Mutating a nanobody against a lipoyl-binding domain

The target is a lipoyl-binding domain-containing protein from Bacillaceae, possibly a single domain of it: MMEYEVFPKRWGNGQIITSPVKGSVVCIRVETGGKVLEQELIVMIREERGNVKQILTGTNGIVDKVSVKVGDKVVRGDVLLFIKEVL

The starting nanobody, numbered sequentially along its chain: QVQLQESGGGLVQAGESLRLSCAASGGTSSIIGMGWFRQAPGKEREFVASITWSTGRTYAMDFVKGRFTISRDNSKNTLYLQMNSLKPEDTAVYYCAALAADFNYGGGGYFGYWGQGTQVTVSS

Predicted structure:
Amino acid sequence: MMEYEVFPKRWGNGQIITSPVKGSVVCIRVETGGKVLEQELIVMIREERGNVKQILTGTNGIVDKVSVKVGDKVVRGDVLLFIKEVL
Amino acid sequence: QVQLQESGGGLVQAGESLRLSCAASGGTSSIIGMGWFRQAPGKEREFVASITWSTGRTYAMDFVKGRFTISRDNSKNTLYLQMNSLKPEDTAVYYCAALAADFNYGGGGYFGYWGQGTQVTVSS
Repeated sequence: MMEYEVFPKRWGNGQIITSPVKGSVVCIRVETGGKVLEQELIVMIREERGNVKQILTGTNGIVDKVSVKVGDKVVRGDVLLFIKEVL
Repeated sequence: QVQLQESGGGLVQAGESLRLSCAASGGTSSIIGMGWFRQAPGKEREFVASITWSTGRTYAMDFVKGRFTISRDNSKNTLYLQMNSLKPEDTAVYYCAALAADFNYGGGGYFGYWGQGTQVTVSS
């Protein structure tokens, strides 16, 4: 089982976190309204081959919306959550 | 290199509709999603809606839910935004963006390709 870290790029007034892979959501470490710090683990996705992708935030902020739940099937490009950058 | 061209903006009265289009060309096989952003005068750019390219699954922000519909024509590599019941608050430059894999970030996607924007102005 291989694990990878993914650092989404910052966008102007927020971060849209998308899945880098096809798989299943196995862990969500954040909730709507929660604070996150740069490089914090926020979501884990297991690929069909058993690899687990660890998704880290690239910014400090407040989780605006979580669009998935544990057990959801996702494909590359699916929105996982929004982080509103704290200025 | 992915290139994006928006069209369909204009001046309309409140309550009217517009349909924005975004044609994608160049390296389009790397696109895993597309979306719309907007920037109103004096405000920061904000996400409006997106679509997962392979499945057509959509996501839209609550402030446009029920009024705007994102769609795509996969055969034409074209993204659409149907904007109904327009309000003066929707006045903004609307940007098309493409979510493409970036191997420098472990293959994760980000909105790295942007069109020039198309102006939408809604008068009261």

All structures and changes in binding here are computed predictions, and none has been checked by measurement.

Trial 1. With the starting nanobody as the current lead, what does I32→G in CDR1 do?

Result: The mutation is predicted to be harmful. I32 rests against target G77, and the variant has no reliable binding pose. Glycine removes that side chain and loosens the backbone, and either effect could be responsible.

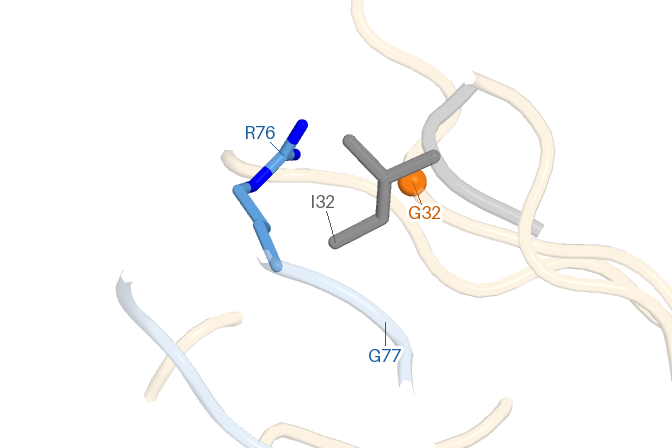
I32→G near target R76 and G77, with the old side chain gray, the new one orange and target residues blue. These views use one predicted model apiece and draw its polar contacts as dashes; the text follows the consensus of the predictions, so the two can differ.

Trial 2. How do T52→D in CDR2 and Y105→R and Y110→P in CDR3 fare together?

Result: The variant is expected to be a much weaker binder. T52 hydrogen-bonds to target D78, Y105 grazes target V6, and Y110 has no lasting contact. No dependable pose remains. Aspartate may repel D78, though proline could also distort CDR3.

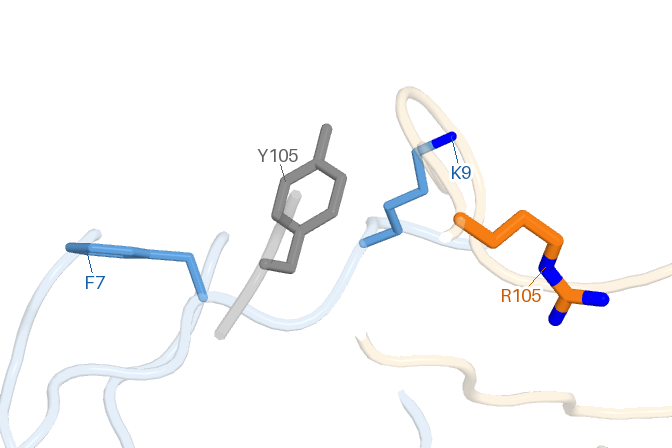
Y105→R, overlaid on the earlier pose, near target F7 and K9.

Trial 3. What follows from S50→I in CDR2 with Y105→W in CDR3?

Result: The pair is predicted to be very harmful. S50 only brushes target V79, as Y105 does target V6, yet the variant cannot be placed with confidence. Both replacements are larger, so crowding at either site is plausible.

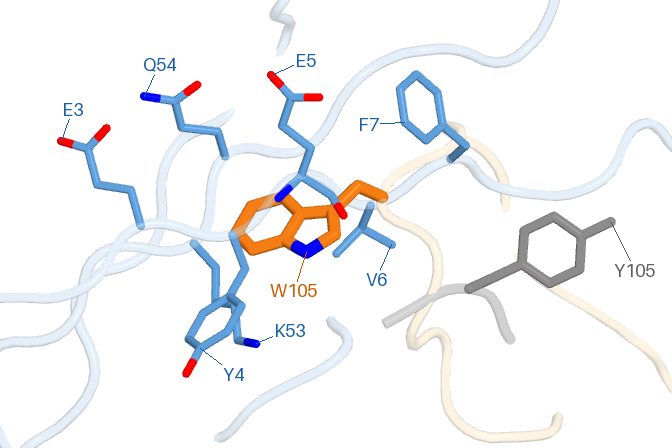
Y105→W, overlaid on the earlier pose, near target E3 to F7, K53 and Q54.

Trial 4. What about T52→A in CDR2 with G107→N in CDR3?

Result: Much weaker binding is expected, with no trustworthy pose. Alanine cannot make T52's hydrogen bond to target D78, while asparagine adds bulk where G107 skims target P20 and R76. The two effects cannot be separated.

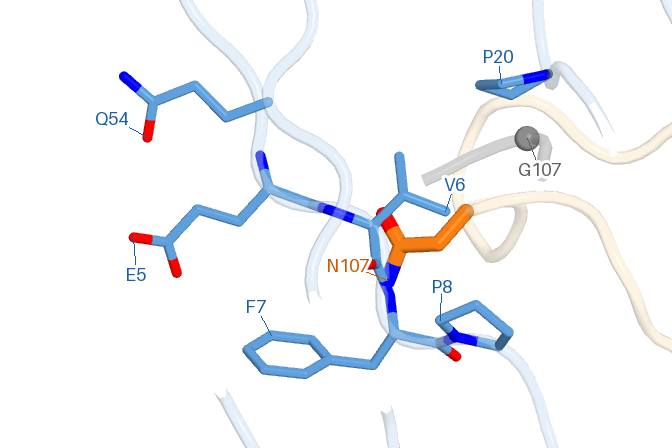
G107→N, overlaid on the earlier pose, near target E5 to P8, P20 and Q54.

Trial 5. How does G33→I in CDR1 affect the design?

Result: This mutation is predicted to be very harmful. G33 makes no consistent target contact, and with isoleucine the binding pose becomes uncertain. A bulky, branched side chain probably does not fit here.

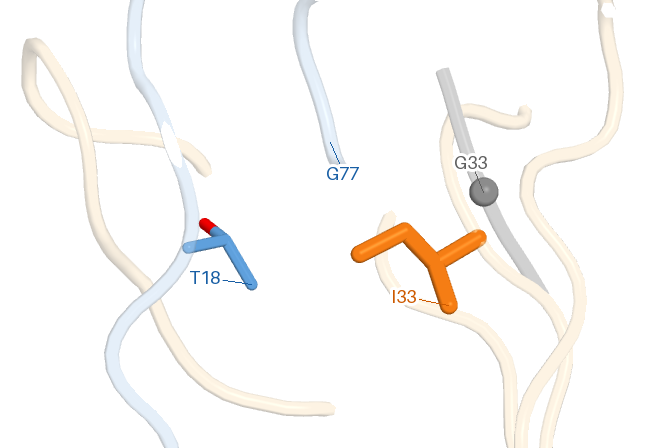
G33→I near target T18 and G77.

Trial 6. What happens with R57→S in CDR2 and L99→V in CDR3?

Result: A far weaker binder is expected. R57 lies against target D78 and forms a salt bridge with it, while L99 touches target T18 and G77. Serine gives up the charge, valine shortens the reach, and no convincing pose emerges.

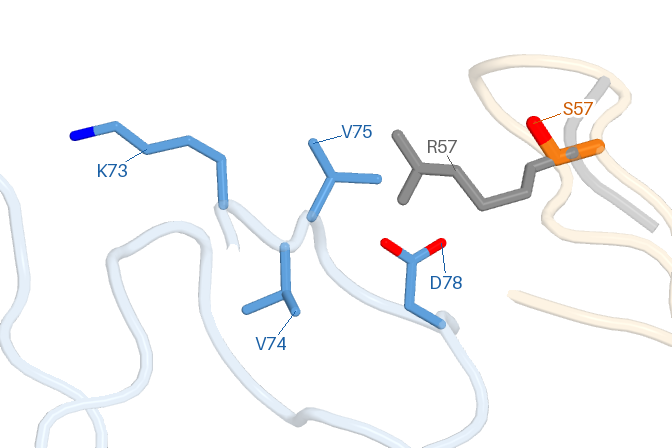
R57→S near target K73, V74, V75 and D78.

Trial 7. And with R57→A and L99→I at those same positions?

Result: These mutations are also predicted to be very harmful, again leaving no reliable pose. Isoleucine keeps leucine's size, which points toward the lost salt bridge to target D78. However, both trials also branch residue 99 close to the backbone, so R57's role is not isolated.

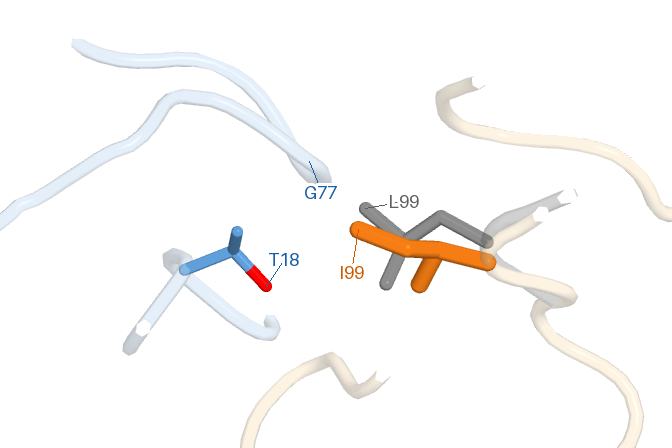
L99→I near target T18 and G77.

Trial 8. What comes of T52→Q in CDR2 with Y105→M and Y110→Q in CDR3?

Result: The set is predicted to be harmless but no improvement, so the current lead stays. Q52 trades the hydrogen bond to target D78 for one to the target R76 backbone, and sits against target V75 and D78. Q110 gains contact with target P8, and M105 grazes target E5 and P8. Meanwhile binder I32 and L99 leave target G77, and binder F111 leaves target I16. Gains and losses may cancel.

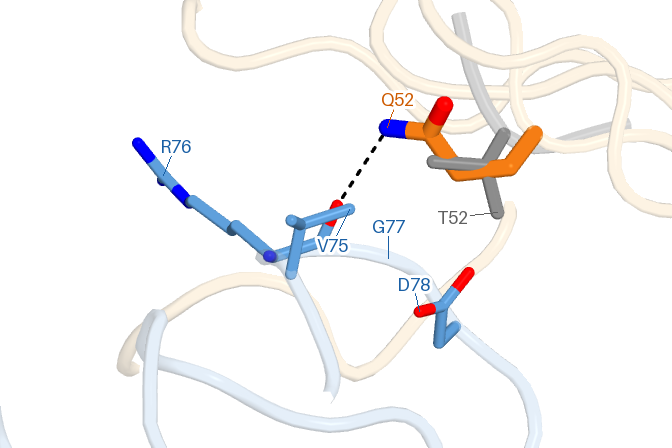
T52→Q near target V75, R76, G77 and D78.

Trial 9. How does I32→G in CDR1 fare alongside L99→E and Y105→R in CDR3?

Result: The variant is expected to be a stronger binder and becomes the current lead. The pose shifts. E99 keeps leucine's contact with target T18 and adds a hydrogen bond to it, G32 only skims target R76 and G77, and R105 has no stable partner. The binder's S30 backbone now hydrogen-bonds to target R76, and binder T52 meets target G77 and bonds to its backbone.

Binder Y59, M61 and D62 lose their respective contacts with target S67, F82 and K65. Since I32→G alone is predicted to hurt, its effect seems to depend on its companions. E99's hydrogen bond is a plausible contributor, but no mutation can be credited individually.

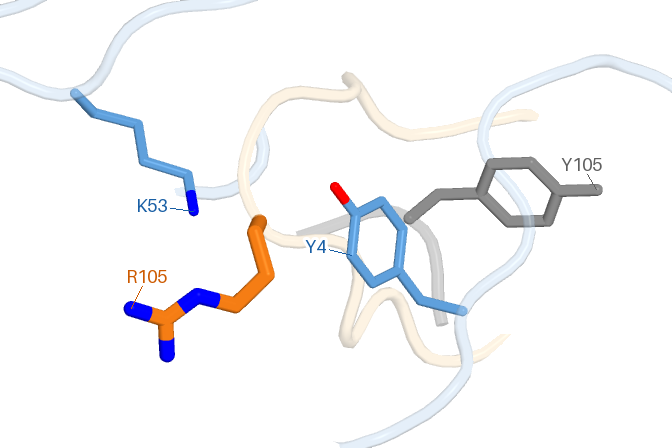
Y105→R, with the old binder overlaid on the new pose, near target Y4 and K53.

Trial 10. What do E99→Y, N104→M and G112→Q, all in CDR3, do?

Result: Together they are predicted to be very harmful, and no credible pose is found. Tyrosine puts a large ring where E99 hydrogen-bonds to target T18, a possible cause. N104 only brushes target K53 and G112 has no regular partner, but changing them could reshape the loop.

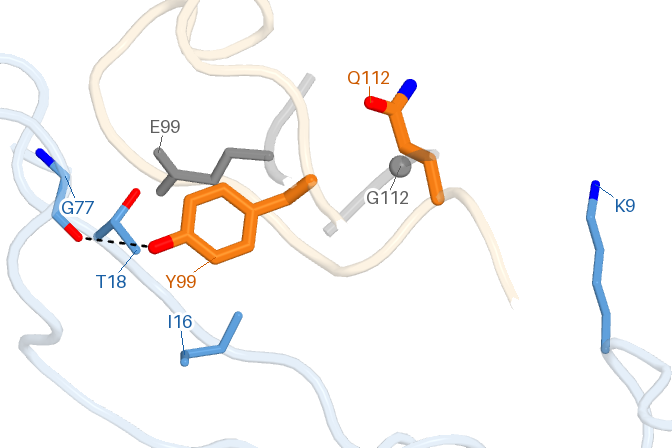
E99→Y and G112→Q near target K9, I16, T18 and G77.

Trial 11. What is the effect of T52→I in CDR2 with F111→Y in CDR3?

Result: Binding is expected to be much weaker, with the pose unresolved. Isoleucine lacks the hydroxyl for T52's hydrogen bonds to target G77 and D78. Tyrosine adds a polar group to a ring that lies against hydrophobic target I16. Either mismatch could matter.

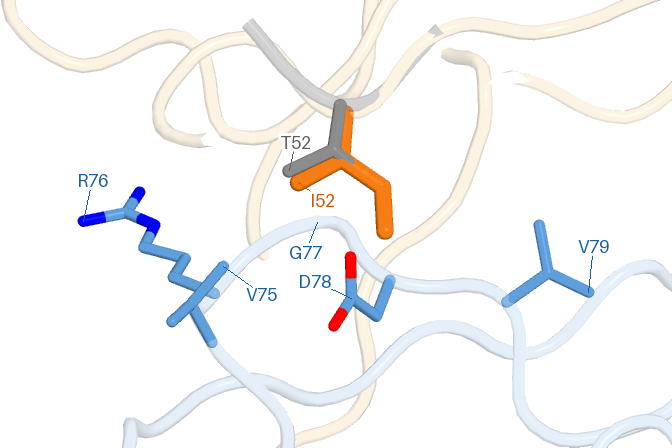
T52→I, overlaid on the earlier pose, near target V75 to V79.

Trial 12. How do G32→N in CDR1 and G106→M and Y110→F in CDR3 compare with the current lead?

Result: They are predicted to be harmful. In a shifted pose, N32 meets target R76, M106 meets target K9, and binder M61 regains target F82. But G106's backbone bond to target L56 disappears, as does binder S30's to target R76, and binder T52 rests less closely on target G77. Y110 hydrogen-bonds to target E5 and lies against target F7 and P8, whereas F110 merely grazes target K9 and W11. The new contacts apparently do not compensate.

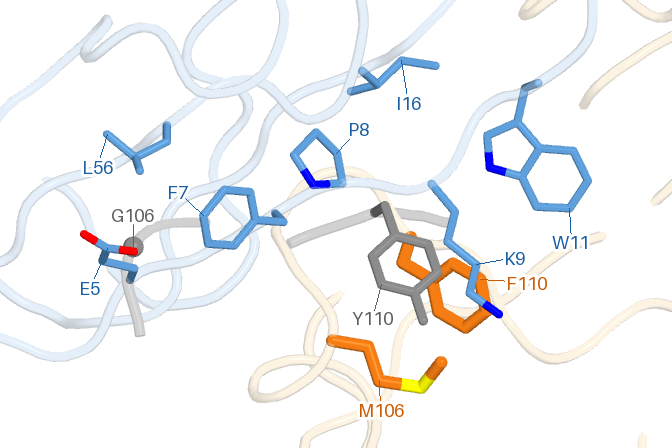
Y110→F and G106→M near target E5, F7, P8, K9, W11, I16 and L56.

Trial 13. What does A101→K in CDR3 do?

Result: A much weaker binder is expected, with no reliable pose. A101 sits just within reach of target R76, so lysine probably brings unwelcome bulk and positive charge toward that arginine.

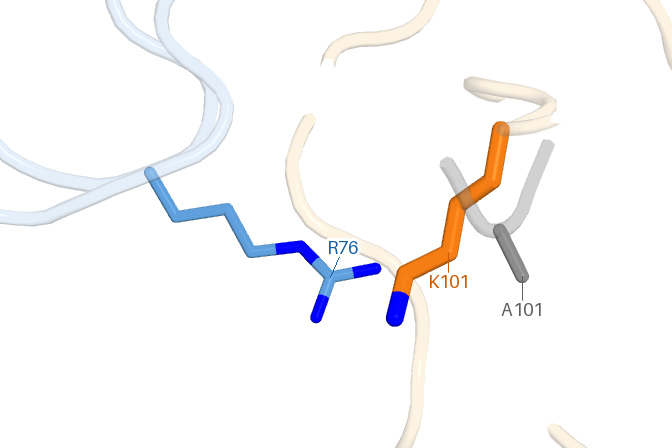
A101→K, overlaid on the earlier pose, near target R76.

Trial 14. What about G109→N in CDR3?

Result: The mutation is predicted to be very harmful. G109 hydrogen-bonds through its backbone to both the backbone and side chain of target T18, and the variant has no dependable pose. So close an approach may require glycine's small size or flexibility.

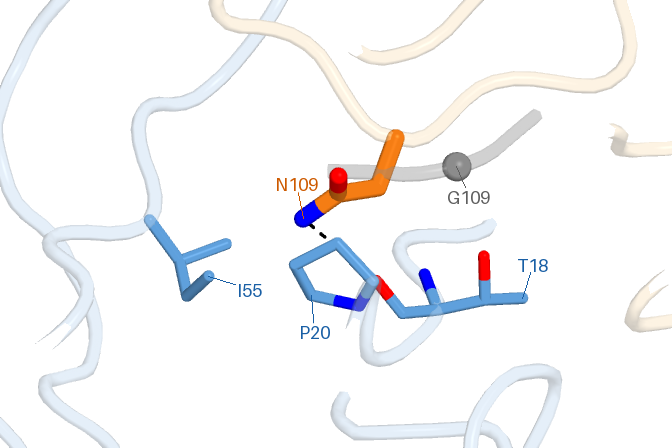
G109→N near target T18, P20 and I55.

Trial 15. How does G32→N in CDR1 fare with G108→V in CDR3?

Result: The variant is expected to be a weaker binder. G108 skims target I17, T18, P20, I55 and L56, while V108, in a shifted pose, brushes only target E5 and P20. N32 again meets target R76, and binder M61 reaches target F82. Binder S30 loses its bond to R76, and binder T52 loses its hold on target G77. Both N32 variants disturb this patch, which implicates asparagine without isolating it.

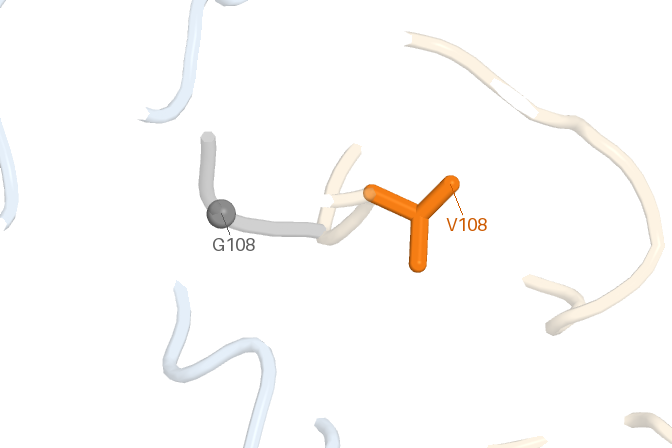
G108→V, with the old binder overlaid on the new pose and no target residue close enough to draw.

Trial 16. What happens with G33→A in CDR1?

Result: This mutation is predicted to be helpful and is carried into the current lead. The pose shifts, and A33 settles against target G77, which G33 only grazes. A methyl group seems to fill a small gap. Isoleucine presumably overfills it, although that was tried in the starting design.

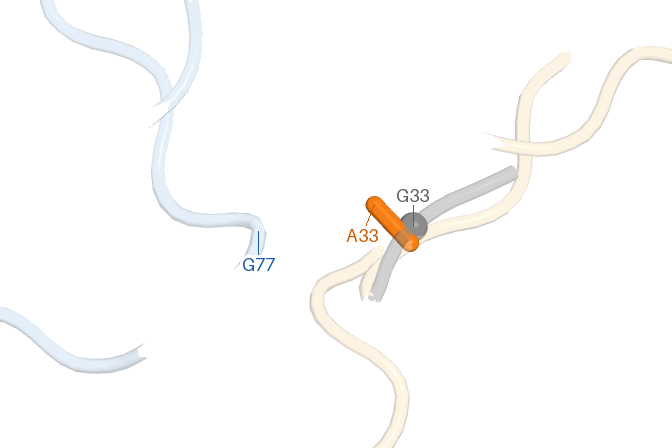
G33→A beside target G77.

Trial 17. What follows from F103→Y and G109→A in CDR3?

Result: Much weaker binding is expected. Neither F103 nor Y103 holds a target contact. As the pose shifts, A109 touches target F7 instead of bonding to target T18, and binder G106 loses its backbone bond to target L56. Binder M61 and Y110 gain target F82 and P8, respectively, but binder K65 nears the like-charged target K65. Together with trial 14, this suggests that position 109 needs glycine.

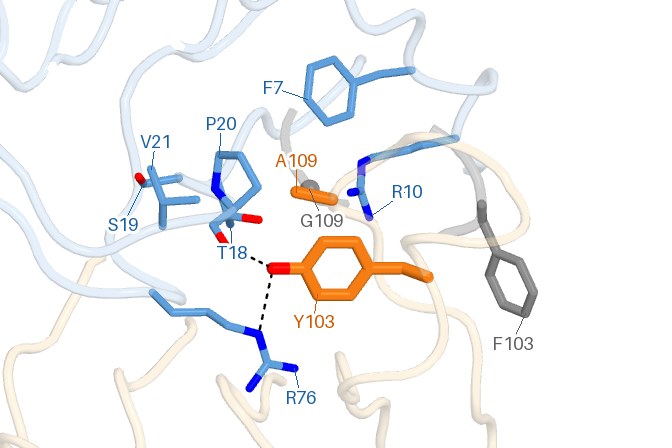
G109→A and F103→Y near target F7, R10, T18 to V21 and R76.

Trial 18. What do G106→D and Y110→T in CDR3 do?

Result: The pair is predicted to be helpful, and this variant becomes the current lead. D106 gives up the backbone bond to target L56 and only brushes target E5. T110 rests on target P8, whereas Y110 in the previous lead skims target Q15, I16 and T18. The pose shifts, letting the backbones of binder R45 and F47 hydrogen-bond to target Q15, and binder M61 meet target F82. These framework contacts may explain the gain, though neither mutation is tested alone.

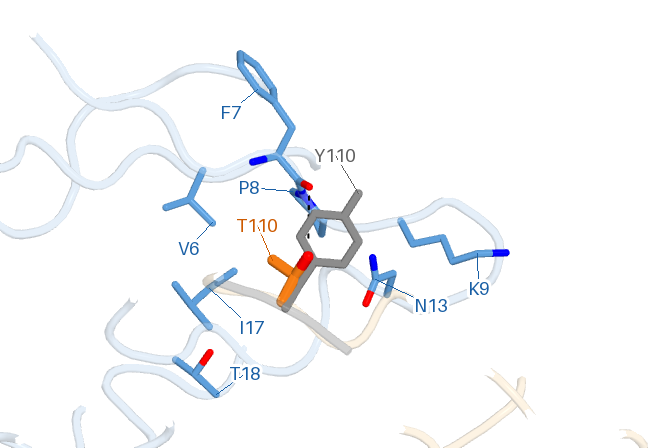
Y110→T near target V6 to K9, N13, I17 and T18.

Trial 19. How do E99→M and R105→S in CDR3 fare?

Result: The variant is expected to be a far weaker binder, with no trustworthy pose. In the current lead, E99 forms a salt bridge with target R76, which neutral methionine cannot make. R105 has no stable target contact, so the lost bridge is the likelier cause, though not an isolated one.

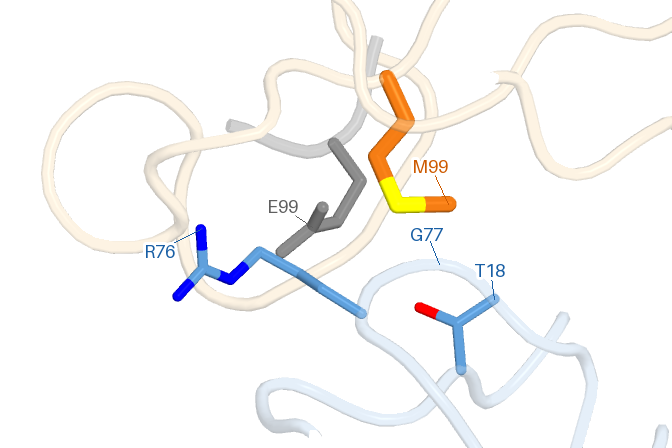
E99→M near target T18, R76 and G77.

The best design overall comes from trial 18 and carries I32→G, G33→A, L99→E, Y105→R, G106→D and Y110→T. It is predicted to bind far better than the start, with moderate confidence in the modelled interface.

Its sequence is: QVQLQESGGGLVQAGESLRLSCAASGGTSSIGAMGWFRQAPGKEREFVASITWSTGRTYAMDFVKGRFTISRDNSKNTLYLQMNSLKPEDTAVYYCAAEAADFNRDGGGTFGYWGQGTQVTVSS

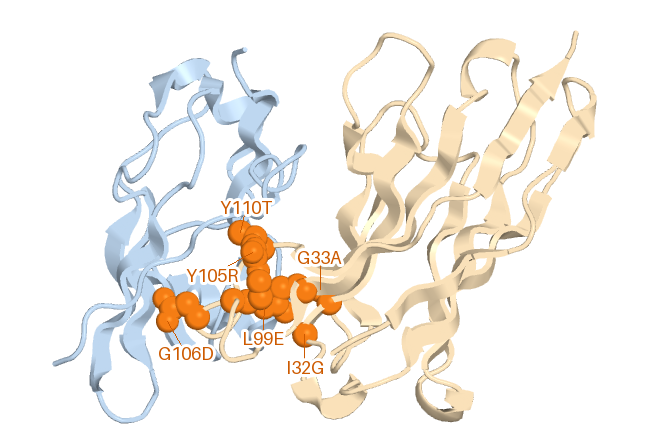
The final complex, with the target pale blue, the binder pale orange and side chains that differ from the start as orange spheres.

Against this target, the predictions favor complementary charges and close polar contacts around target R76 to D78. Binder E99 pairs with R76 and binder R57 with D78. Binder T52 hydrogen-bonds to G77 and D78, and binder Y59 to D78 and the target V79 backbone. Position 52 seems to want a neutral hydrogen-bonding side chain, since only the glutamine variant holds level. Small binder residues suit this patch too, with alanine at 33 and, given its companion mutations, glycine at 32.

Along the target's I16 to T18 strand, the predictions favor glycine at binder 109 for backbone bonding to T18, and binder F37, F47 and F111 covering I16. Binder F47 and M61 supply hydrophobic contact with target F82, framework backbone atoms bond to target Q15, and binder T110 rests on target P8.

The predictions most clearly argue against bulk at binder 33, lysine at 101 and replacing G109. Less certainly, because those mutations come in combinations, they disfavor removing the charge of binder R57 or E99, placing an acidic or nonpolar residue at 52, and enlarging G107 or G108.